# Changing a minibinder against ribosomal protein uL23

The target is large ribosomal subunit protein uL23 from Ligilactobacillus salivarius: MESRDVILRPVITEASMAELDNKRYTFDVDTRATKSQIKDAVEDIFEVKVAKVNVMNVKGKKKRMGRYEGYTKKRRKAIVTLTAESKEIKLFEE

The starting binder has 83 residues: SEEEEDNKEIEVDLPKDERLSKAYIRRVVFRAFRKRFKRFIRRGEKEKIRLAKKALEVILAFFLRRGEEESEELDEEERRENQ

The two are predicted to dock like this:
Amino acid sequence: MESRDVILRPVITEASMAELDNKRYTFDVDTRATKSQIKDAVEDIFEVKVAKVNVMNVKGKKKRMGRYEGYTKKRRKAIVTLTAESKEIKLFEE
Amino acid sequence: SEEEEDNKEIEVDLPKDERLSKAYIRRVVFRAFRKRFKRFIRRGEKEKIRLAKKALEVILAFFLRRGEEESEELDEEERRENQ
Repeated sequence: MESRDVILRPVITEASMAELDNKRYTFDVDTRATKSQIKDAVEDIFEVKVAKVNVMNVKGKKKRMGRYEGYTKKRRKAIVTLTAESKEIKLFEE
Repeated sequence: SEEEEDNKEIEVDLPKDERLSKAYIRRVVFRAFRKRFKRFIRRGEKEKIRLAKKALEVILAFFLRRGEEESEELDEEERRENQ
């Protein structure tokens, strides 16, 4: 799975912005992505060092399909924490 | 409410795998942050402004740092325009 197929886009909310000073970044990721795949993808795309990855599955919308109710589509978010030695994610290096 | 809007995900309307000019990418990303920056400035929320700038850099890094080929493509366009 290609790095750009693993990491879909950065997720920016008030909560995720508050964690930027802690070198903690939130991304939407492929629903099949493992922690190892996410770590490798972030390190590859941003040229940083990842200490850990926390993942969470976000429930899809509740949907009525005739007589059945269920969730149609899930999203997966990852919170990526960089090592203390790593640089921050920046557009340009110094 | 404003609290709920601040907790909403900032939506950047860009195709995931399309080749887009850097100028277009910048325009879309800045547009997505404009309401947040205006609100934080109006309220005098300097810490949130600083954090929003960091978040802006993360999004731009993701979309603009797509590899060496995109960097070389940009350089060629600049040279053409200068001629």

The site includes an extended stretch of the target from Ile7 to Thr13 and a helix bearing Glu14, Met17 and Leu20. The target's Tyr25, Ile45, Phe46, Ile89 and Leu91 add nonpolar surface, while Arg4, Asp21, Arg75 and Lys77 supply charge. All structures and outcomes here are computed predictions, not laboratory measurements.

Every change is made in the binder. Each mutant is built from and compared with the template, meaning the best design so far.

1. Is it worth changing alanine 55 to serine and phenylalanine 62 to proline? Ala55 touches target Ile12 and Met17, while Phe62 nestles among target Ile7 to Pro10, Ile45 and Phe46. Probably not; binding is predicted to fall sharply. The mutant cannot be placed on the target with confidence. Proline probably disrupts the third helix while removing a well-buried ring, though the serine may contribute.

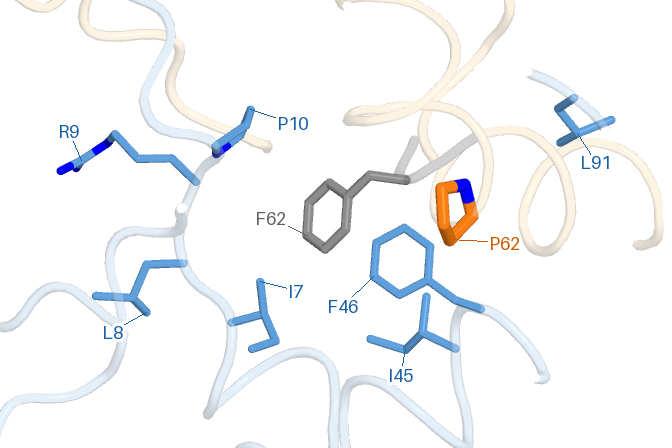
Phenylalanine 62 to proline, with the old side chain gray, the new one orange, and target residues including Pro10, Ile45 and Phe46 blue. Dashes in these pictures mark polar contacts in a single prediction; the text counts only contacts that most of the models share.

2. Could changing phenylalanine 40 to tryptophan, isoleucine 59 to alanine and glutamate 69 to isoleucine weaken the interaction? Phe40 grazes target Met17, Ile59 rests against target Pro10 and Ile12, and Glu69 has no lasting partner. Unlikely; they are predicted to strengthen it. Trp40 settles against Met17 and Ile69 against target Arg4, which may outweigh the looser contact at Ala59. This mutant becomes the template.

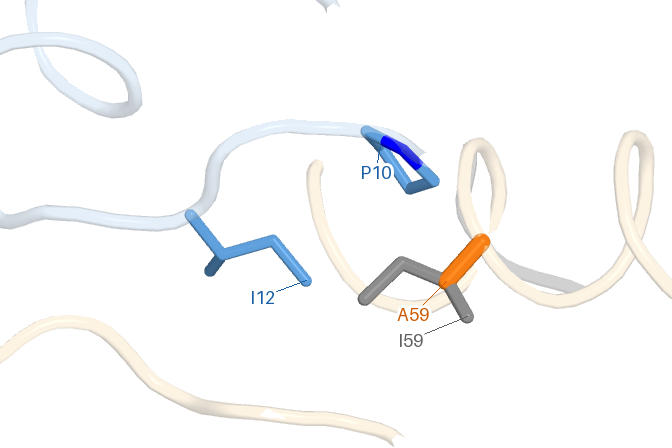
Isoleucine 59 to alanine, beside target Pro10 and Ile12.

3. How does a mutant changing aspartate 6 to threonine and arginine 65 to glutamine fare? Asp6 brushes target Glu14, and Arg65 lies against target Ile45. It is predicted to fare worse. Both new residues keep those contacts, but salt bridges from binder Lys16 and Glu73 to target Asp5 and Arg4 disappear. The local contacts do not explain the decline.

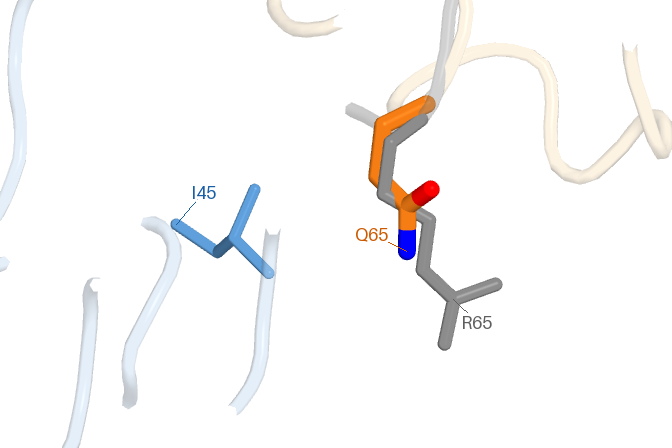
Arginine 65 to glutamine, beside target Ile45.

4. How would changing phenylalanine 63 to tyrosine and glutamate 70 to valine affect the interaction? Phe63 touches target Pro10, and Glu70 touches target Arg4. The prediction is that they would strengthen it. Both partners are retained, and binder Glu9 gains contacts with target Val11 and Lys77. Valine may suit the hydrocarbon stem of Arg4, although neither change is tested alone. Both join the template.

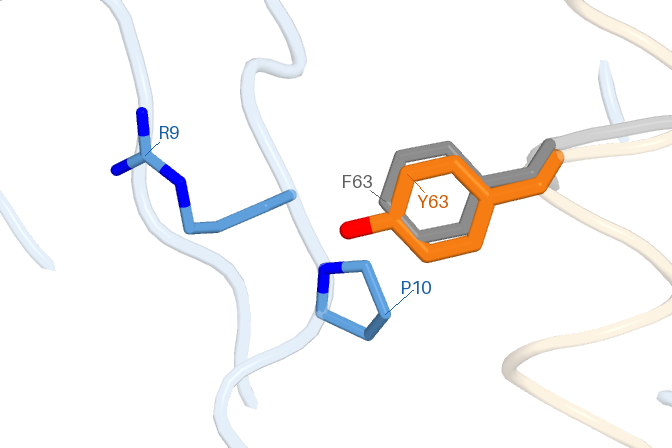
Phenylalanine 63 to tyrosine, beside target Arg9 and Pro10.

5. Is there anything to gain from changing asparagine 7 to histidine, tryptophan 40 to proline and arginine 50 to lysine? Asn7 skims target Thr13 and Glu14, Trp40 covers target Met17, and Arg50 forms a salt bridge with target Asp21. Probably not; predicted binding drops steeply. None of the new residues holds a contact. Proline may distort the second helix, compounding the lost packing and charge pairing.

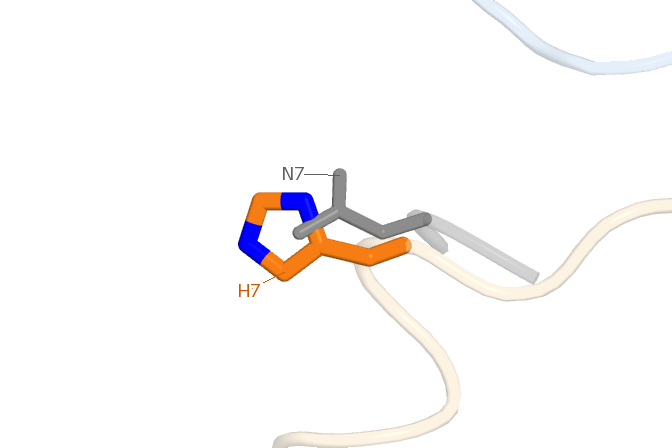
Asparagine 7 to histidine, with the old binder laid onto the new pose and no target residue near enough to draw.

6. Could changing phenylalanine 62 to tyrosine weaken the interaction? In the template, this ring meets target Ile7 to Pro10 and Phe46. Unlikely; predicted binding stays similar, and the template keeps phenylalanine. Tyr62 preserves the packing, reaches target Ile45 and hydrogen bonds to the backbone of Ile7 and Leu8. Those bonds may only repay the cost of taking the hydroxyl out of water.

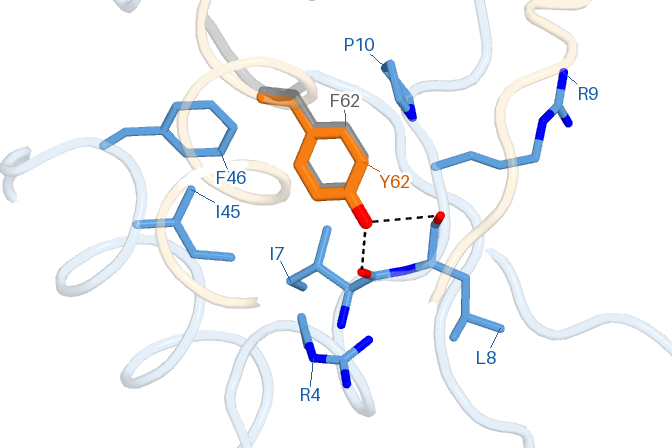
Phenylalanine 62 to tyrosine, among target residues including Ile7, Leu8, Pro10 and Phe46.

7. How does a mutant changing phenylalanine 33 to leucine and valine 70 to leucine compare with the template? Phe33 leans on target Ile12, and Val70 on target Arg4. It fares worse in the prediction. Each leucine makes only glancing contact with its partner, suggesting that shape matters as well as nonpolar character at one or both positions.

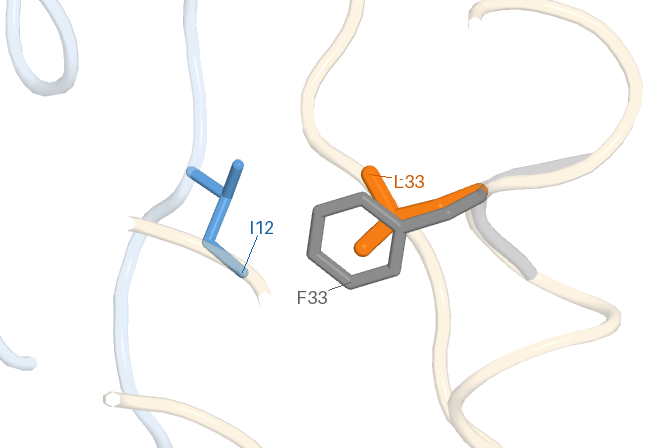
Phenylalanine 33 to leucine, beside target Ile12.

8. What would changing phenylalanine 33 to leucine and valine 70 to serine do to the interaction? Again, the old residues touch target Ile12 and Arg4. It is expected to weaken greatly. Leu33 hardly reaches Ile12, and Ser70 hydrogen bonds to Arg4 while binder Glu73 loses its packing there. Only position 70 differs from the previous mutant, so nonpolar contact with this arginine seems more useful than serine's hydrogen bond.

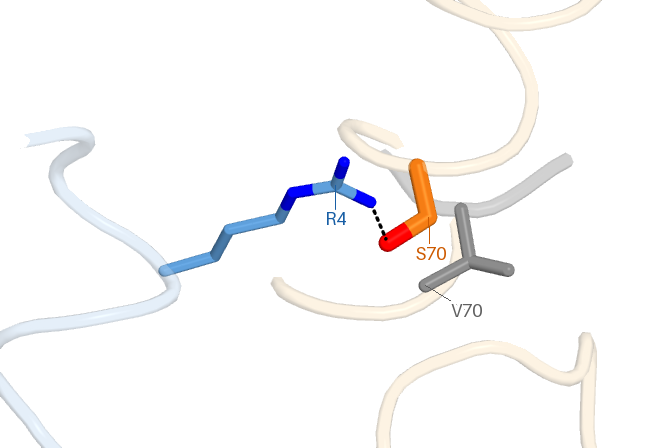
Valine 70 to serine, beside target Arg4.

9. Is it worth changing aspartate 6 to glutamate, alanine 52 to lysine and lysine 54 to glutamate? Asp6 and Ala52 lightly touch target Glu14 and Met17, respectively, while Lys54 lies along target Leu20 and pairs with target Asp21. Probably not; binding is predicted to fall. Lys52 still only grazes Met17, while Glu6 sits near Glu14 and Glu54 near Asp21. Repulsion between acids and the lost salt bridge are plausible causes.

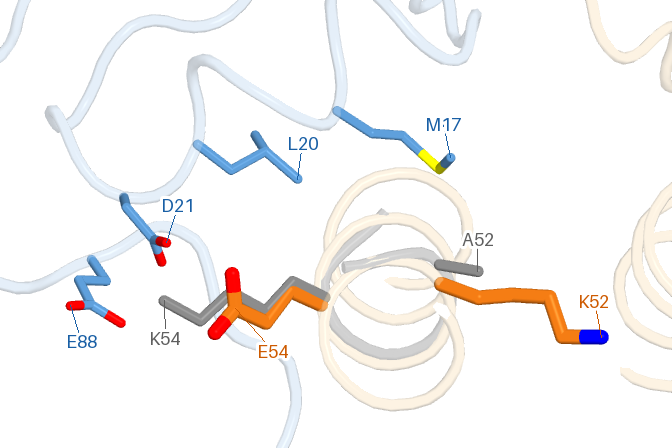
Lysine 54 to glutamate and alanine 52 to lysine, near target Met17, Leu20, Asp21 and Glu88.

10. Could changing aspartate 6 to tyrosine weaken the interaction? Asp6 makes only marginal contact with target Glu14. Unlikely; modelled binding strengthens. Tyr6 lies against target Glu14 and Ala15, and its backbone hydrogen bonds to theirs. Binder Trp40 also gains contact with Glu14, and Ala52 with target Met17. Replacing an acid with a broad, neutral ring probably lets the first helix settle against this acidic spot. Tyr6 enters the template.

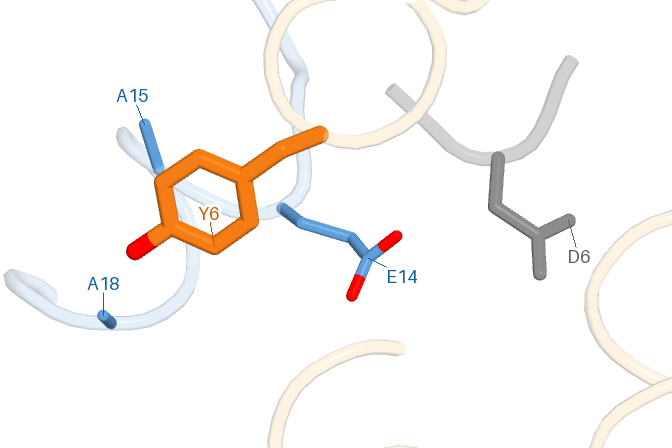
Aspartate 6 to tyrosine, near target Glu14, Ala15 and Ala18, with the old binder laid onto the new pose.

11. How does a mutant changing tyrosine 6 to glutamate, glutamate 57 to asparagine and alanine 61 to threonine fare? Tyr6 holds target Glu14 and Ala15, Glu57 brushes target Lys90 and Leu91, and Ala61 meets target Phe46. It is predicted to fare worse. Glu6 has no stable contact, and Asn57 remains peripheral. Thr61 adds contact with target Ile89 and a hydrogen bond to the Leu91 backbone, apparently too little to offset losing tyrosine.

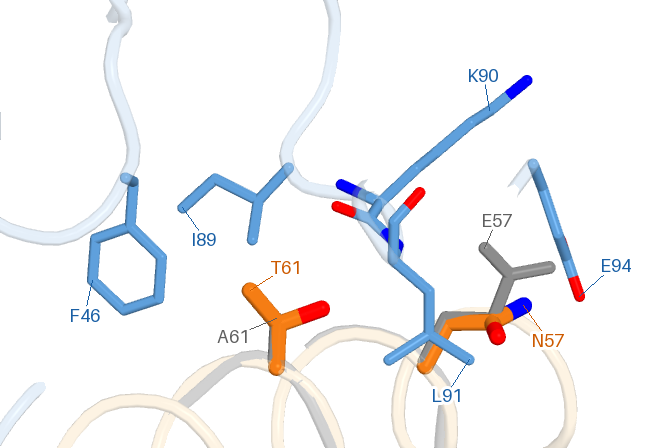
Alanine 61 to threonine and glutamate 57 to asparagine, near target Phe46, Ile89, Lys90, Leu91 and Glu94.

12. How would changing aspartate 17 to glycine and phenylalanine 33 to asparagine affect the interaction? Asp17 forms a salt bridge with target Arg4, and Phe33 presses against target Ile12. They are predicted to weaken it severely. Neither replacement keeps its partner, and binder Lys16, Ile69 and Val70 also lose their hold on Arg4. Loosening two regions at once may explain the size of the fall.

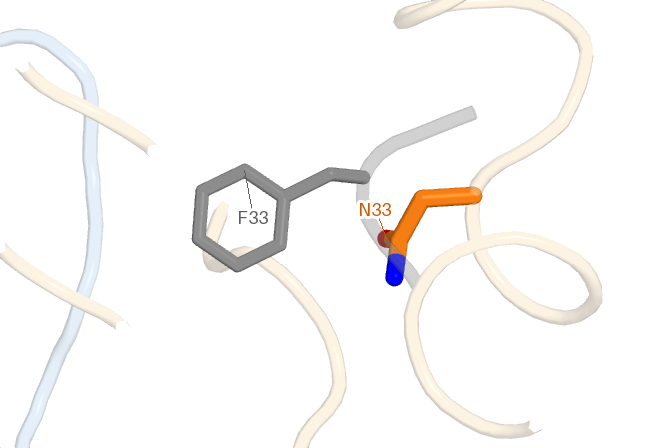
Phenylalanine 33 to asparagine, with the old binder laid onto the new pose and no target residue within drawing range.

13. Would it pay to change tyrosine 6 to histidine, arginine 50 to lysine and alanine 52 to tyrosine? On the target, Tyr6 engages Glu14 and Ala15, Arg50 pairs with Asp21, and Ala52 touches Met17. Probably not; a large loss of binding is predicted. His6 hydrogen bonds to Glu14 but gives up Ala15, Lys50 makes no salt bridge, and Tyr52 scarcely meets Met17. Any of these losses could contribute.

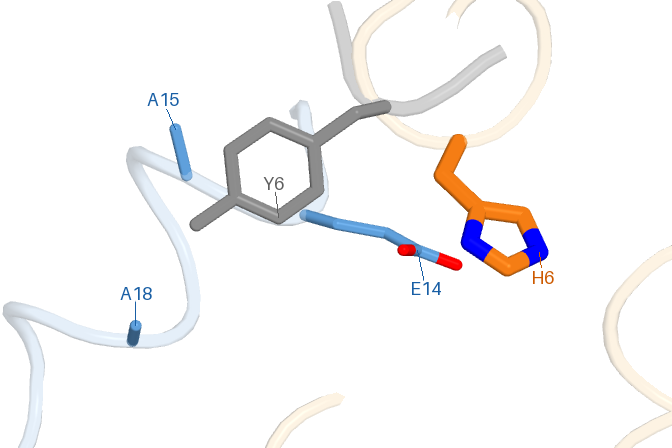
Tyrosine 6 to histidine, near target Glu14, Ala15 and Ala18.

14. Could changing tryptophan 40 to phenylalanine, alanine 52 to leucine and valine 58 to isoleucine weaken the interaction? On the target, Trp40 contacts Glu14 and Met17, Ala52 contacts Met17, and Val58 contacts Tyr25 and Ile89. Unlikely; binding is expected to stay similar, so the template stands. All those contacts persist, and Ile58 adds target Leu20. This patch seems to tolerate some variation in nonpolar side chains.

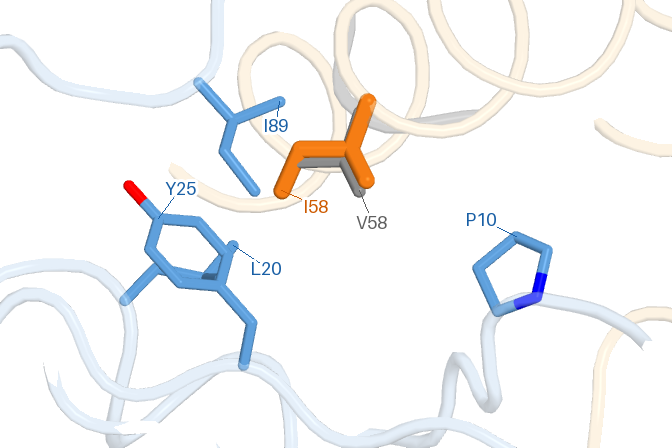
Valine 58 to isoleucine, among target Pro10, Leu20, Tyr25 and Ile89.

15. How does changing glutamate 73 to alanine compare with keeping the template? Glu73 lies against target Arg4 and forms a salt bridge with it. The mutant is predicted to fare about equally and is not carried forward. Ala73 only skims Arg4, while binder Lys16 trades its hydrogen bond to Arg4 for a salt bridge with target Asp5. The original bridge may be worth little, or the new one may compensate.

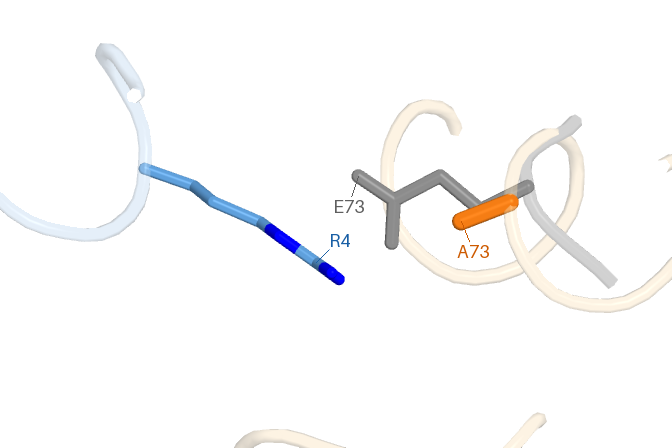
Glutamate 73 to alanine, beside target Arg4.

16. What would changing arginine 65 to leucine and glutamate 73 to glycine do to the interaction? Arg65 rests on target Ile45, and Glu73 pairs with target Arg4. Computed binding would weaken greatly. Leu65 touches target Ile45 and Phe46, but Gly73 loses Arg4, as do binder Lys16 and Asp17. Since alanine is tolerated at 73, likelier causes than that one missing bridge are glycine loosening the helix or the removal of Arg65.

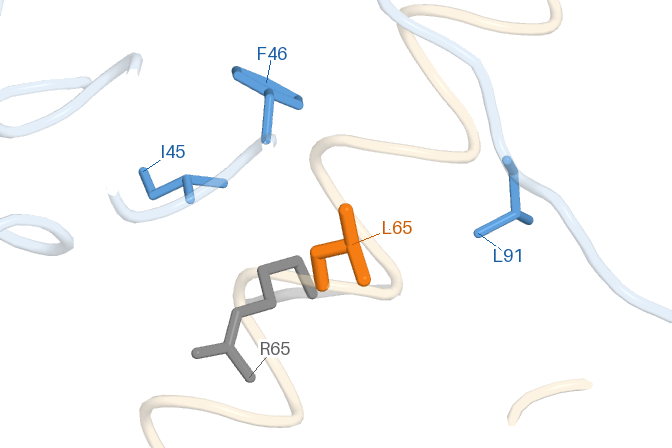
Arginine 65 to leucine, near target Ile45, Phe46 and Leu91.

17. Is it worth changing tyrosine 6 to aspartate and isoleucine 69 to leucine? Tyr6 sits against target Glu14 and Ala15, and Ile69 against target Arg4. Probably not; binding is predicted to fall. Leu69 keeps its partner, but Asp6 loses the backbone hydrogen bonds and hardly reaches Glu14. This reverses the change in mutant 10, making position 6 the likelier cause.

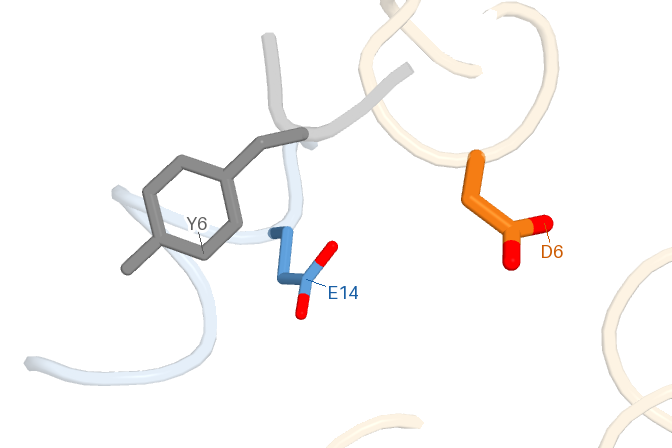
Tyrosine 6 to aspartate, near target Glu14, with the old binder laid onto the new pose.

18. Could changing alanine 52 to tyrosine and arginine 65 to methionine weaken the interaction? Ala52 touches target Met17, and Arg65 touches target Ile45. Yes, predicted binding weakens sharply. Met65 retains Ile45, but Tyr52 only grazes Met17. Binder Lys48 loses its salt bridge to target Glu14, and Tyr6 its backbone bond to target Ala15. A bulky ring at 52 may disturb this region, although methionine could share the blame.

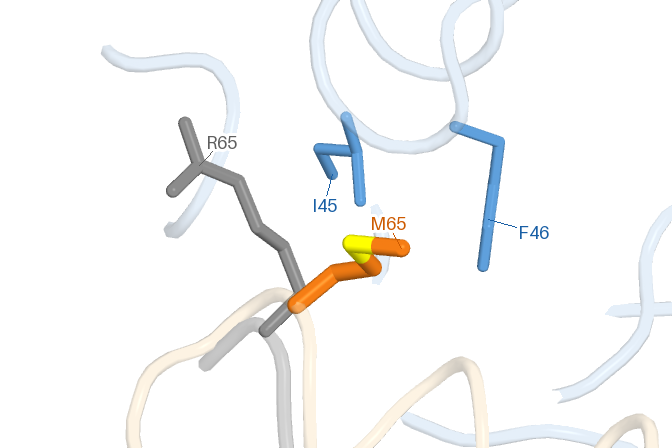
Arginine 65 to methionine, beside target Ile45 and Phe46.

The best design overall is mutant 10, which is predicted to bind far better than the start. It carries Tyr6, Trp40, Ala59, Tyr63, Ile69 and Val70.

Its sequence is: SEEEEYNKEIEVDLPKDERLSKAYIRRVVFRAFRKRFKRWIRRGEKEKIRLAKKALEVALAFYLRRGEIVSEELDEEERRENQ

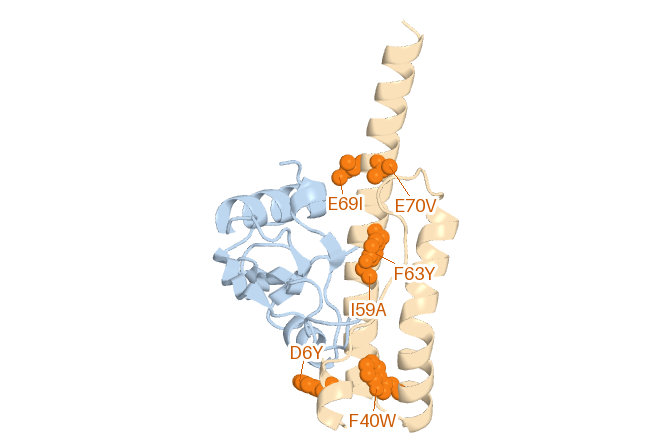
The final complex, with the target pale blue, the binder pale orange and side chains that differ from the start as orange spheres.

The predictions favor a binder that covers this target's nonpolar surface with aromatic rings: phenylalanine or tyrosine at 62 against target Ile7 to Pro10 and Phe46, Phe33 on target Ile12, Tyr63 on target Pro10, and tryptophan or perhaps phenylalanine at 40 on target Met17. Tyrosine at 6, against target Glu14 and Ala15, is the only gain traced to a single change. Binder Ile69 and Val70 appear to suit target Arg4, whereas Glu73 can give way to alanine.

Around that core, the favored design pairs binder Arg50 and Lys54 with target Asp21, Lys48 with target Glu14, Asp17 with target Arg4, and Glu9 with target Arg9, Arg75 and Lys77. It also keeps Arg65, since every mutant replacing it fares worse, though always alongside another change. With similar caution about combined changes, the predictions argue against proline or glycine in the contacting helices, acids facing target Glu14 or Asp21, smaller side chains at 33, tyrosine at 52 and serine at 70. Overall, they favor close nonpolar fit and matched charges, and an extra hydrogen bond alone promises no gain.